# Editing a helical minibinder against a bacterial transketolase C-terminal domain

The target was a bacterial transketolase C-terminal domain-containing protein, and the sequence used may represent just one domain of it.

Target sequence: MGSARIVREGTDVTLISYGSSVATCLEAAGIAAAEGRSVQVIDVRTLTPIDDATITAAVRGTGRAVVVAEAPGYASVASEIQSRVFERCFEFLEAPVRKVTGFDTPFAPPKFEHWYLPDADRVLDAIDTLHWLDEHGEEA

Starting binder: NSEEKKKKNAFYAFEELMEELAEDMKRMSEEERERIEELLDSMREKMKEYMGDFSEEEFEEFLRRR

This is the structural model for those sequences.
């Protein structure tokens, strides 16, 4: 049994979150459900070590993943999780693994404070980018 | 066909991920970079296996475009 925990079941996309991002992902999942999307949410819980087994199994089940991190500063953990997920899941993926972070470089502060922290809308926007060309095809 | 498109999409996503990680790694510690580099090496090996006998020219062309 690994340290990560599935805090919401879903079949269409997996949101991989930790810390304060878990609540943000659960809010986004609720909104997405109203639109007919089934969103799985993982709380990674500990970053030392990252629970690859739980995360991999969850992402292979949905075929779509977004890593969500609210903490300001560099998102090296988010990049590491993104990499681990692709490495272990790419054969199962139906879209690139996306990453949503609230970090801004201290050099370029955002115009509005609520815009520089990820919120449910930014997570939903990322979910909207989860498609291959094949999903909409060249069915013309 | 859909299987060929899936393999091409996976390569495209891998190329995009490599570019994103290269930018991210500029801000990482040496230890963090080493962990990502190990993952990249593993991804390259697994991608080669996944592609199997898929056209080498198409594979090299795809990598060269980025």
């Amino acid at each position: 049994m690994g340290s990560a925990r599935i805090v919401r079941e879903g079949t269409d996309v997996t949101l991989i979150s930790y810390g304060s991002s878990v609540a943000t992902c659960l809010e986004a999942a609720g909104i997405a459900a109203a639109e007919g999307r089934s969103v799985q949410v993982i709380d990674v819980r500990t970053l030392t070590p990252i629970d690859d087994a739980t995360i991999t199994a969850a992402v292979r089940g949905t075929g779509r993943a977004v890593v969500v991190a609210e903490a300001p500063g560099y998102a090296s953990v988010a990049s590491e999780i993104q990499s681990r997920v692709f490495e272990r899941c790419f054969e199962f993926l139906e879209a690139p693994v996306r990453k949503v972070t609230g970090f801004d470089t201290p050099f370029a502060p955002p115009k509005f404070e609520h815009w520089y922290l990820p919120d449910a809308d930014r997570v939903l926007d990322a979910i909207d980018t989860l498609h291959w060309l094949d999903e909409h095809g060249e069915e013309a | 066909n859909s299987e060929e498109k899936k393999k091409k999409n996976a390569f495209y996503a891998f190329e995009e991920l490599m570019e994103e990680l290269a930018e991210d790694m500029k801000r990482m510690s040496e230890e963090e970079r080493e962990r990502i580099e190990e993952l990249l090496d593993s991804m390259r090996e697994k991608m080669k296996e996944y592609m199997g006998d898929f056209s080498e020219e198409e594979f090299e062309e795809f990598l060269r475009r980025r």

The site centred on a target helix carrying small polar residues (S76, S79, S83), acids (E80, E87, E91) and the aromatic rings of F86 and F90. Nearby lay the target's K99, on a strand, and P96, W132 and D134, in loops. The 66-residue binder met this surface with helix 1, helix 2 and the loop between them.

All structures and binding effects described here were predicted by computation, and none was measured. Edits always refer to the binder, and every residue numbered above 66 belongs to the target. The starting design served as the first lead.

## Step 1: L17V + I36L

Once L17V + I36L was made, the binder was predicted to grip the target more loosely than the current lead. In helix 1, L17 had rested against target Q82 and F86, but the shorter valine reached only Q82. In helix 2, position 36 shifted from target E80 to S79. Losing nonpolar contact with F86 was a plausible cost, though the edits were not separated. Neither was kept.

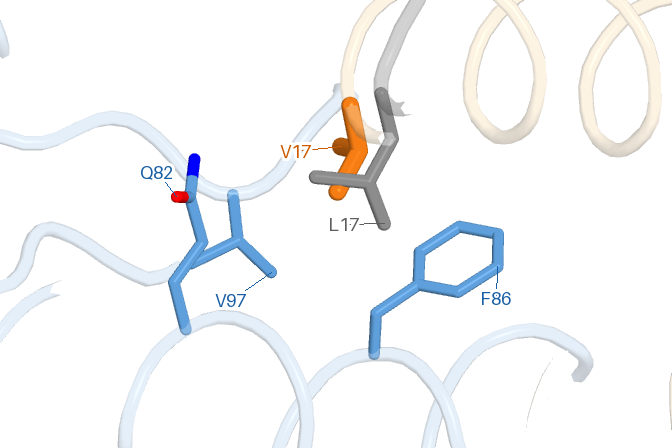
L17V beside target Q82, F86 and V97, with the old side chain in gray, the new one in orange and target residues in blue. The close-ups each come from a single predicted structure, whose polar contacts are dashed; some don't hold up in repeat predictions, and the text doesn't count them.

## Step 2: F14V + E20K

The F14V + E20K variant was computed to bind far less strongly than the current lead and was dropped. It could not be placed reliably on the target, leaving only the old helix 1 contacts as evidence. F14 had leaned on target F86, while E20 had hydrogen-bonded to Q82 and formed a salt bridge with K99. Valine offered less surface, and lysine probably turned attraction to K99 into repulsion.

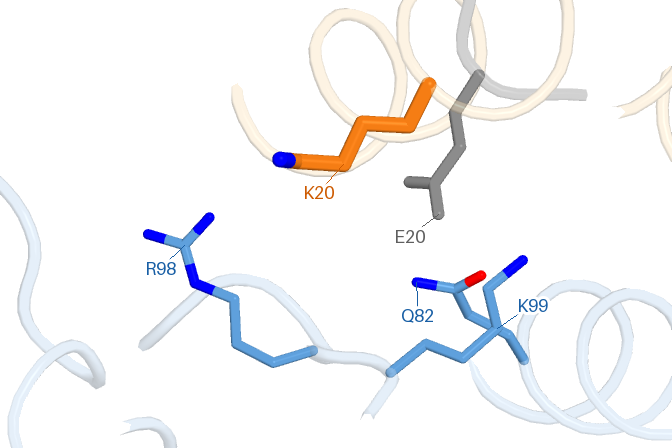
E20K with target Q82, R98 and K99.

## Step 3: E20W + D24N + E32L + Y50R

Looked at E20W + D24N + E32L + Y50R. Predicted call: greatly reduced binding, so the lead stood. No dependable complex emerged. The edits neutralized E20 and D24, the acids paired with target K99, and removed the E32 group that had hydrogen-bonded to S76. They also replaced the helix 2 tyrosine lying against target F90 and E91. Any of these could have mattered.

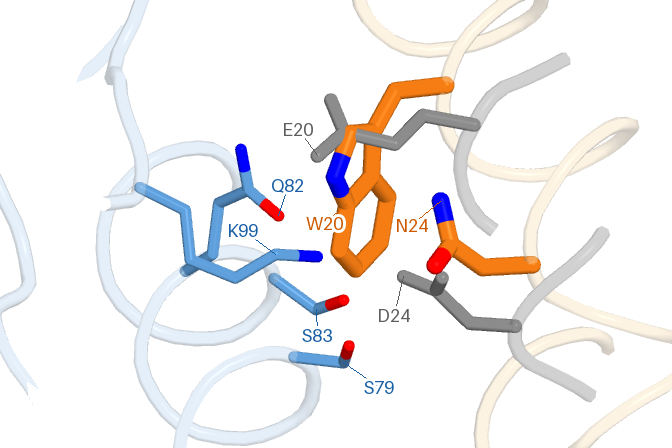
E20W and D24N laid onto the earlier design's pose, with target S79, Q82, S83 and K99.

## Step 4: K5E + N9R + R27Y + M43P

With K5E + N9R + R27Y + M43P, the modelled grip was about as tight as that of the current lead, which stayed. Position 5 let go of target D134, while R9 traded contact with W132 for salt bridges to E94 and D134. Y27 remained against target Y74, and P43 kept F86 and E87 but lost S83. The binder's E20 also lost its bridge to K99. Gains may have offset losses, although the contacts did not explain why a helix tolerated proline.

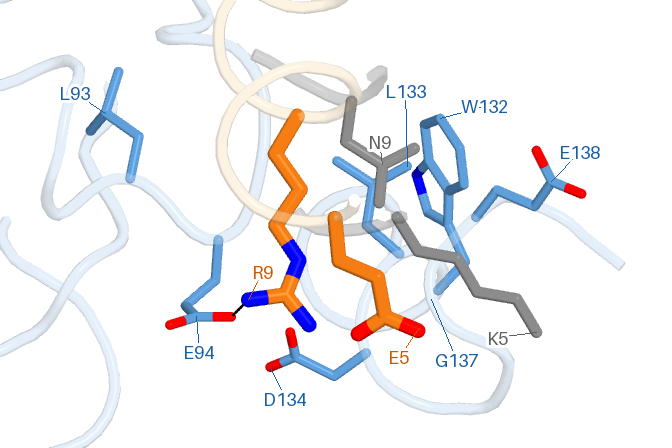
N9R and K5E near target E94, W132 and D134.

## Step 5: E16N + E20N + D24S + Y50T

Binding was assessed for E16N + E20N + D24S + Y50T and predicted to be much weaker than the current lead's. The variant had no trustworthy bound arrangement and was set aside. Helix 1 had presented E16 to target R98, and E20 and D24 to K99, a charge match that neutral side chains could not supply. Threonine also lacked the ring that Y50 had laid against target F90.

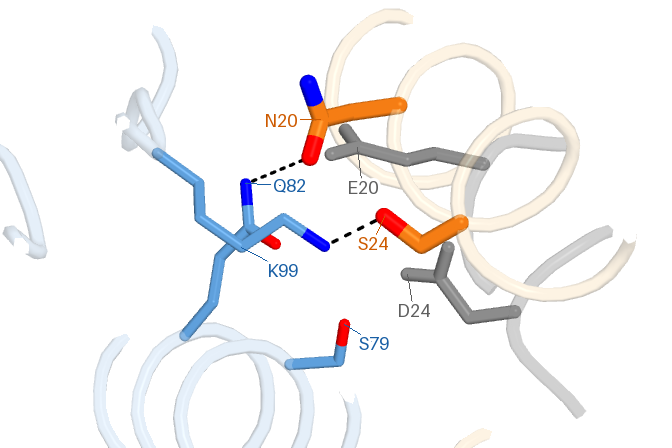
D24S and E20N with target S79, Q82 and K99.

## Step 6: E20K + K46F

For E20K + K46F, the predicted call was a large loss of binding, and the lead was unchanged. The binder's placement was uncertain. Lysine at position 20 again put a positive charge where target K99 had met an acid. In helix 2, phenylalanine might have preserved K46's contact with target F90, but it could not replace the salt bridge to E87.

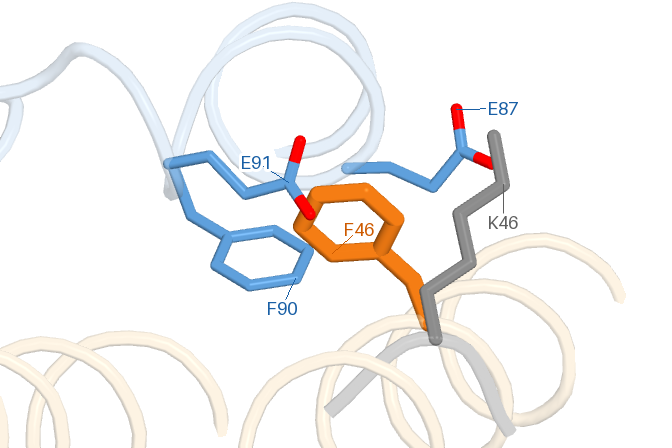
K46F laid onto the earlier design's pose, with target E87, F90 and E91.

## Step 7: R27L + S42E

After R27L + S42E, the binder was expected to hold the target more loosely than the current lead, and the pair was discarded. L27 still touched target Y74, as arginine had. In helix 2, however, S42's hydrogen bond to target E87 gave way to a close approach between negative charges. That repulsion seemed the likelier cause, though binder K5 and L39 also lost contact with D134 and R84, respectively.

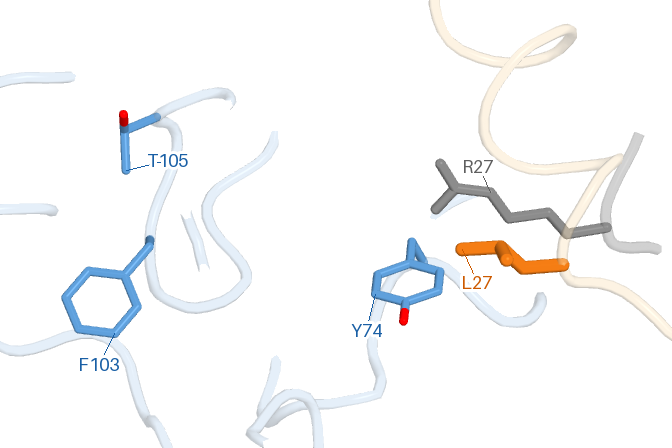
R27L with target Y74, F103 and T105.

## Step 8: L17R + R35Y

The L17R + R35Y variant was predicted to bind far less strongly than the current lead and was not kept. Its docking remained unresolved. Arginine brought charge to the spot where L17 had covered target Q82 and F86, and burying a charge is usually costly. Tyrosine, meanwhile, could not maintain R35's salt bridge from helix 2 to target E80.

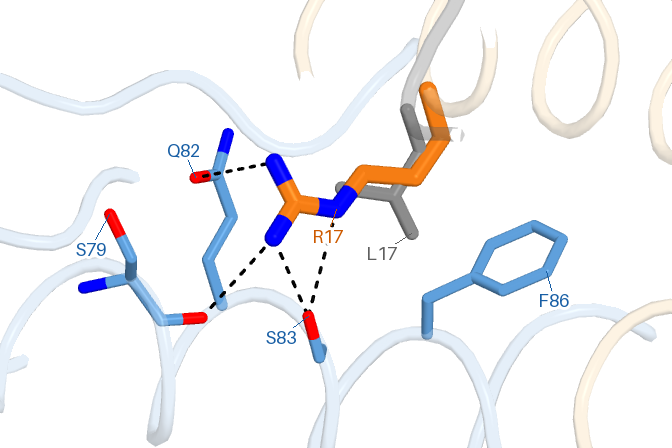
L17R with target S79, Q82, S83 and F86.

## Step 9: E16D + M28F

Looked at E16D + M28F. Predicted call: enhanced binding over the current lead. In the binder's loop, M28 had touched target S76, whereas phenylalanine spread across A75, S76 and S79. The shorter D16 gave up the salt bridge to target R98, and binder A13 gained contact with F86. A broad ring lying over small side chains plausibly outweighed the lost bridge, though neither edit was tested alone. Both were carried forward in the new lead.

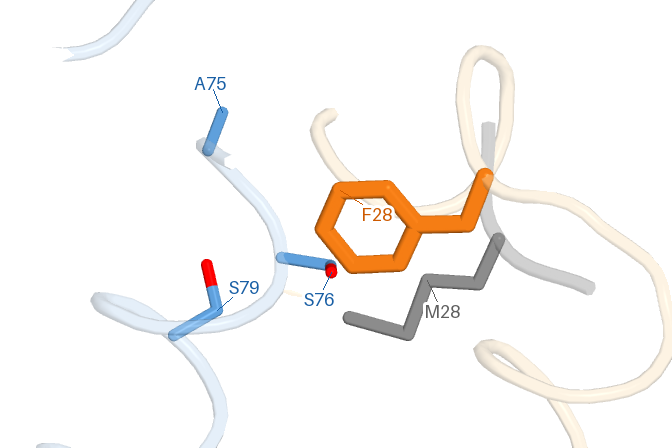
M28F with target A75, S76 and S79.

## Step 10: A10M + I36M + L39G + L40M

Once A10M + I36M + L39G + L40M was made, the binder was predicted to grip more tightly than the current lead. In helix 1, A10 had only grazed target F86, F90 and W132, while the long, flexible methionine settled against these rings. In helix 2, M36 kept target S79 and E80, G39 gave up leucine's packing against S83 and R84, and position 40 still had no lasting target contact.

Elsewhere, binder K6 gained a hydrogen bond to the E91 backbone and Y12 reached D134, while F28 slipped off S79. Filling the aromatic patch was the most appealing explanation, but the gain belonged to the whole set, which became the current lead.

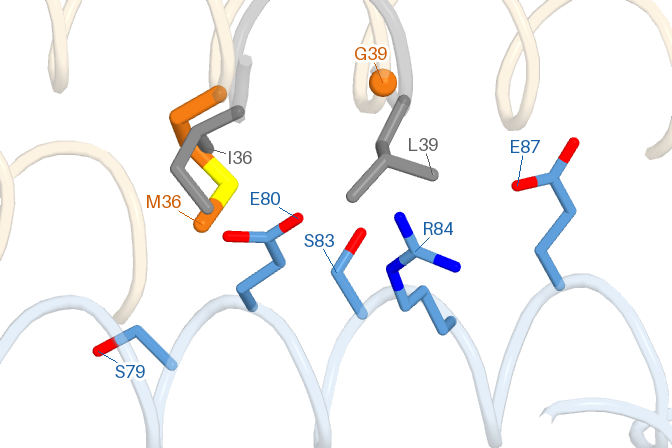
I36M and L39G with target S79, E80, S83, R84 and E87.

## Step 11: K5A + A13I

The K5A + A13I variant was computed to bind much less strongly than the current lead and was dropped. Position 5 had no stable partner before or after. A13 had sat against target P96 and W132, whereas isoleucine touched F86, L93, A95 and P96. Binder N9 and M10 also lost W132, suggesting that the branched side chain crowded this part of helix 1 away from the tryptophan.

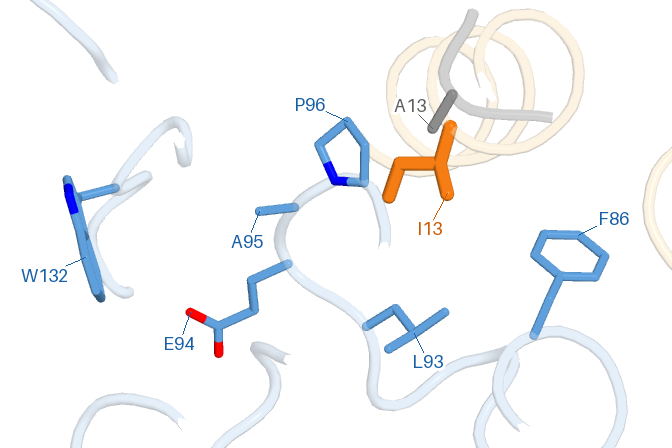
A13I with target F86, L93, A95, P96 and W132.

## Step 12: K5A + S42V

The predicted call on K5A + S42V was reduced binding, so the lead stayed. A5 only brushed target D134, and binder Y12 lost D134 and E135. Valine had no hydroxyl to continue S42's hydrogen bond with target E87. That bond had also disappeared in step 7, which hinted that it was useful.

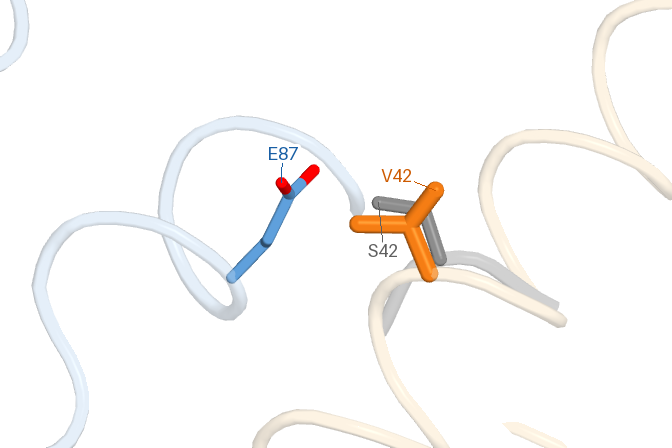
S42V with target E87.

## Step 13: M10A + M43A

With M10A + M43A, the modelled grip was looser than the current lead's, and both methionines were retained. A10 scarcely reached target F86 and F90 and no longer met W132. In helix 2, A43 kept target E87 but lost S83 and F86. Both truncations uncovered the same aromatic patch, so their shares of the loss could not be told apart.

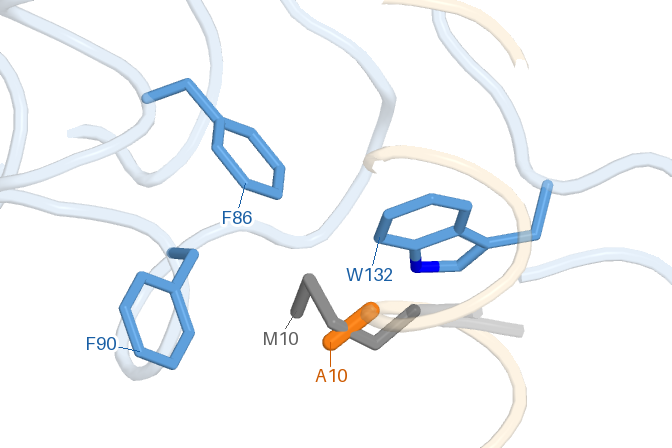
M10A with target F86, F90 and W132.

## Step 14: N9R + A13G + L21N + M43A

Binding of N9R + A13G + L21N + M43A was predicted to be far weaker than the current lead's, and the variant was abandoned. No reliable complex was obtained. In the lead, N9 and A13 had touched target W132, L21 had met S79, and M43 had covered S83, F86 and E87. Glycine may have loosened helix 1, while N21 and A43 offered less nonpolar surface. N9R had already appeared in the neutral combination of step 4.

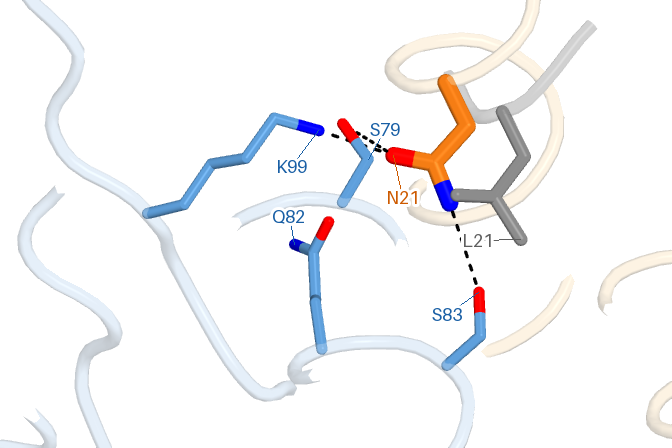
L21N with target S79, Q82, S83 and K99.

## Step 15: K6I + E20D + F28L + M36Q

Looked at K6I + E20D + F28L + M36Q. Predicted call: sharply reduced binding, leaving the lead in place. The bound geometry was too uncertain to read. Isoleucine could not make K6's hydrogen bond to the target E91 backbone, and D20 kept its charge but had less reach toward K99. The other edits removed the ring over target S76 and made the side chain against S79 and E80 more polar.

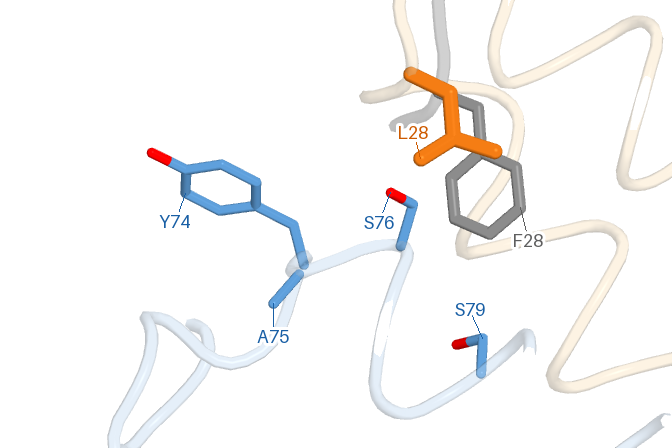
F28L with target Y74, A75, S76 and S79.

## Step 16: E20N + E32H

After E20N + E32H, the binder was expected to grip far more loosely than the current lead, and neither edit was kept. N20 lost the salt bridge to target K99 and found no replacement. H32 stayed against target S76 but moved its hydrogen bond to E80. Binder K6 and Y12 also lost contacts. The missing acid at position 20 fitted the earlier losses, although a cost from histidine could not be excluded.

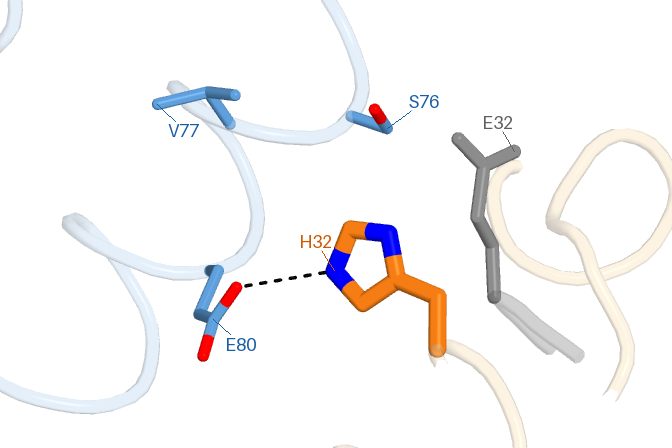
E32H with target S76, V77 and E80.

## Step 17: L17H + F28Y + R35E + M36L

The L17H + F28Y + R35E + M36L variant was computed to bind much less strongly than the current lead and was discarded. It found no convincing position on the target. Histidine put a polar ring where L17 had met target F86, and E35 probably repelled E80, the former partner of R35. The milder edits, F28Y by target S76 and M36L by S79 and E80, could not be judged separately.

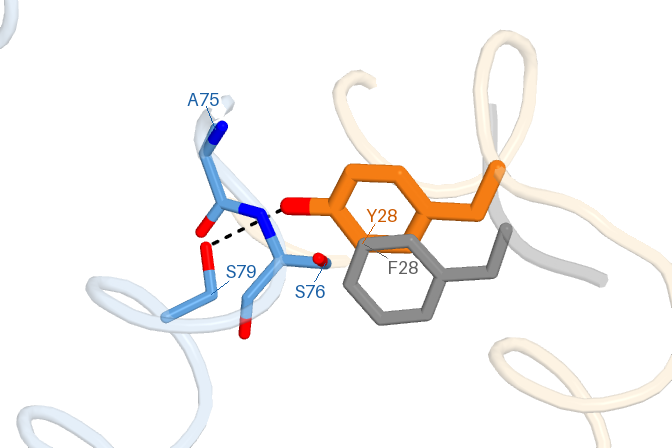
F28Y with target A75, S76 and S79.

## Step 18: A13I + G39L

For A13I + G39L, the predicted call was a large drop in binding, and the current lead held. The restored L39 rested against target E80 and S83. I13 again met target F86, L93, A95 and P96, and again positions 9, 10 and 13 lost W132. Seeing the pattern of step 11 with a different partner edit strengthened the inference that isoleucine was too bulky here.

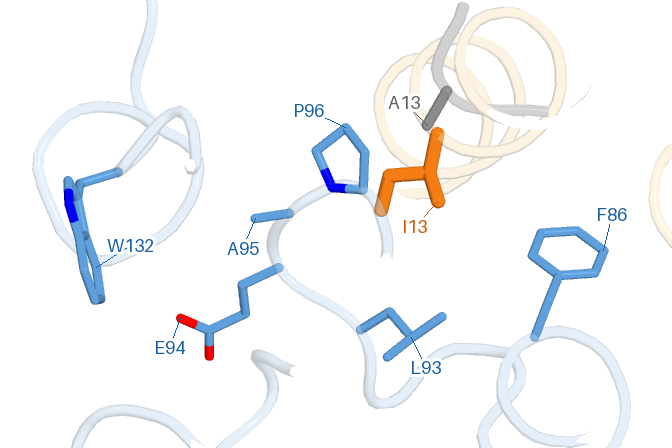
A13I among target F86, L93, E94, A95, P96 and W132.

## The resulting design

The best design overall was the lead from step 10, carrying A10M + E16D + M28F + I36M + L39G + L40M. It was predicted to bind far better than the starting design, and its interface was modelled with confidence.

Final binder: NSEEKKKKNMFYAFEDLMEELAEDMKRFSEEERERMEEGMDSMREKMKEYMGDFSEEEFEEFLRRR

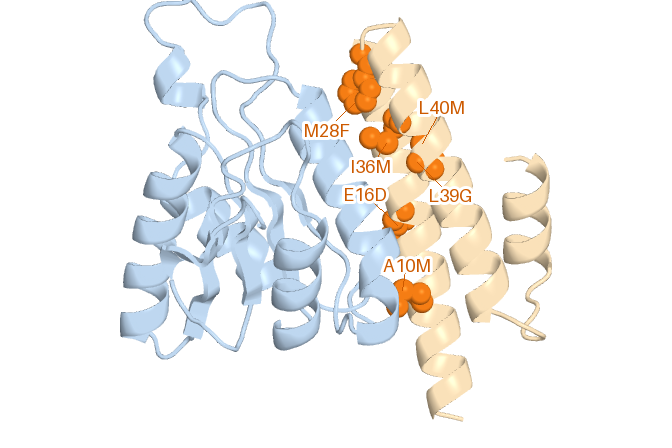
The whole final complex, with the target in pale blue, the binder in pale orange and side chains that differ from the start as orange spheres.

## What this target wants from a binder

The predictions favored nonpolar cover over target F86, F90 and W132, supplied by binder M10, F14, L17, M43, M47 and Y50. Within that patch, position 13 appeared to need a small side chain such as alanine. An aromatic ring at loop position 28 seemed to suit the small residues around target S76.

Around this core, the predictions favored matched polar partners: acids at binder positions 20 and 24 facing target K99, arginine at 35 facing E80, and serine at 42 hydrogen-bonding to E87. Every variant that replaced E20 had much weaker predicted binding, whereas the E16 salt bridge and the L39 side chain were both given up in improved designs.

The predictions disfavored shortening, neutralizing or reversing the acid at position 20, branched bulk at 13, smaller or polar residues at 17, trimming both 10 and 43 to alanine, and acids at 35 or 42 opposite the target's own. Because edits always came in groups, each of these preferences remained an inference.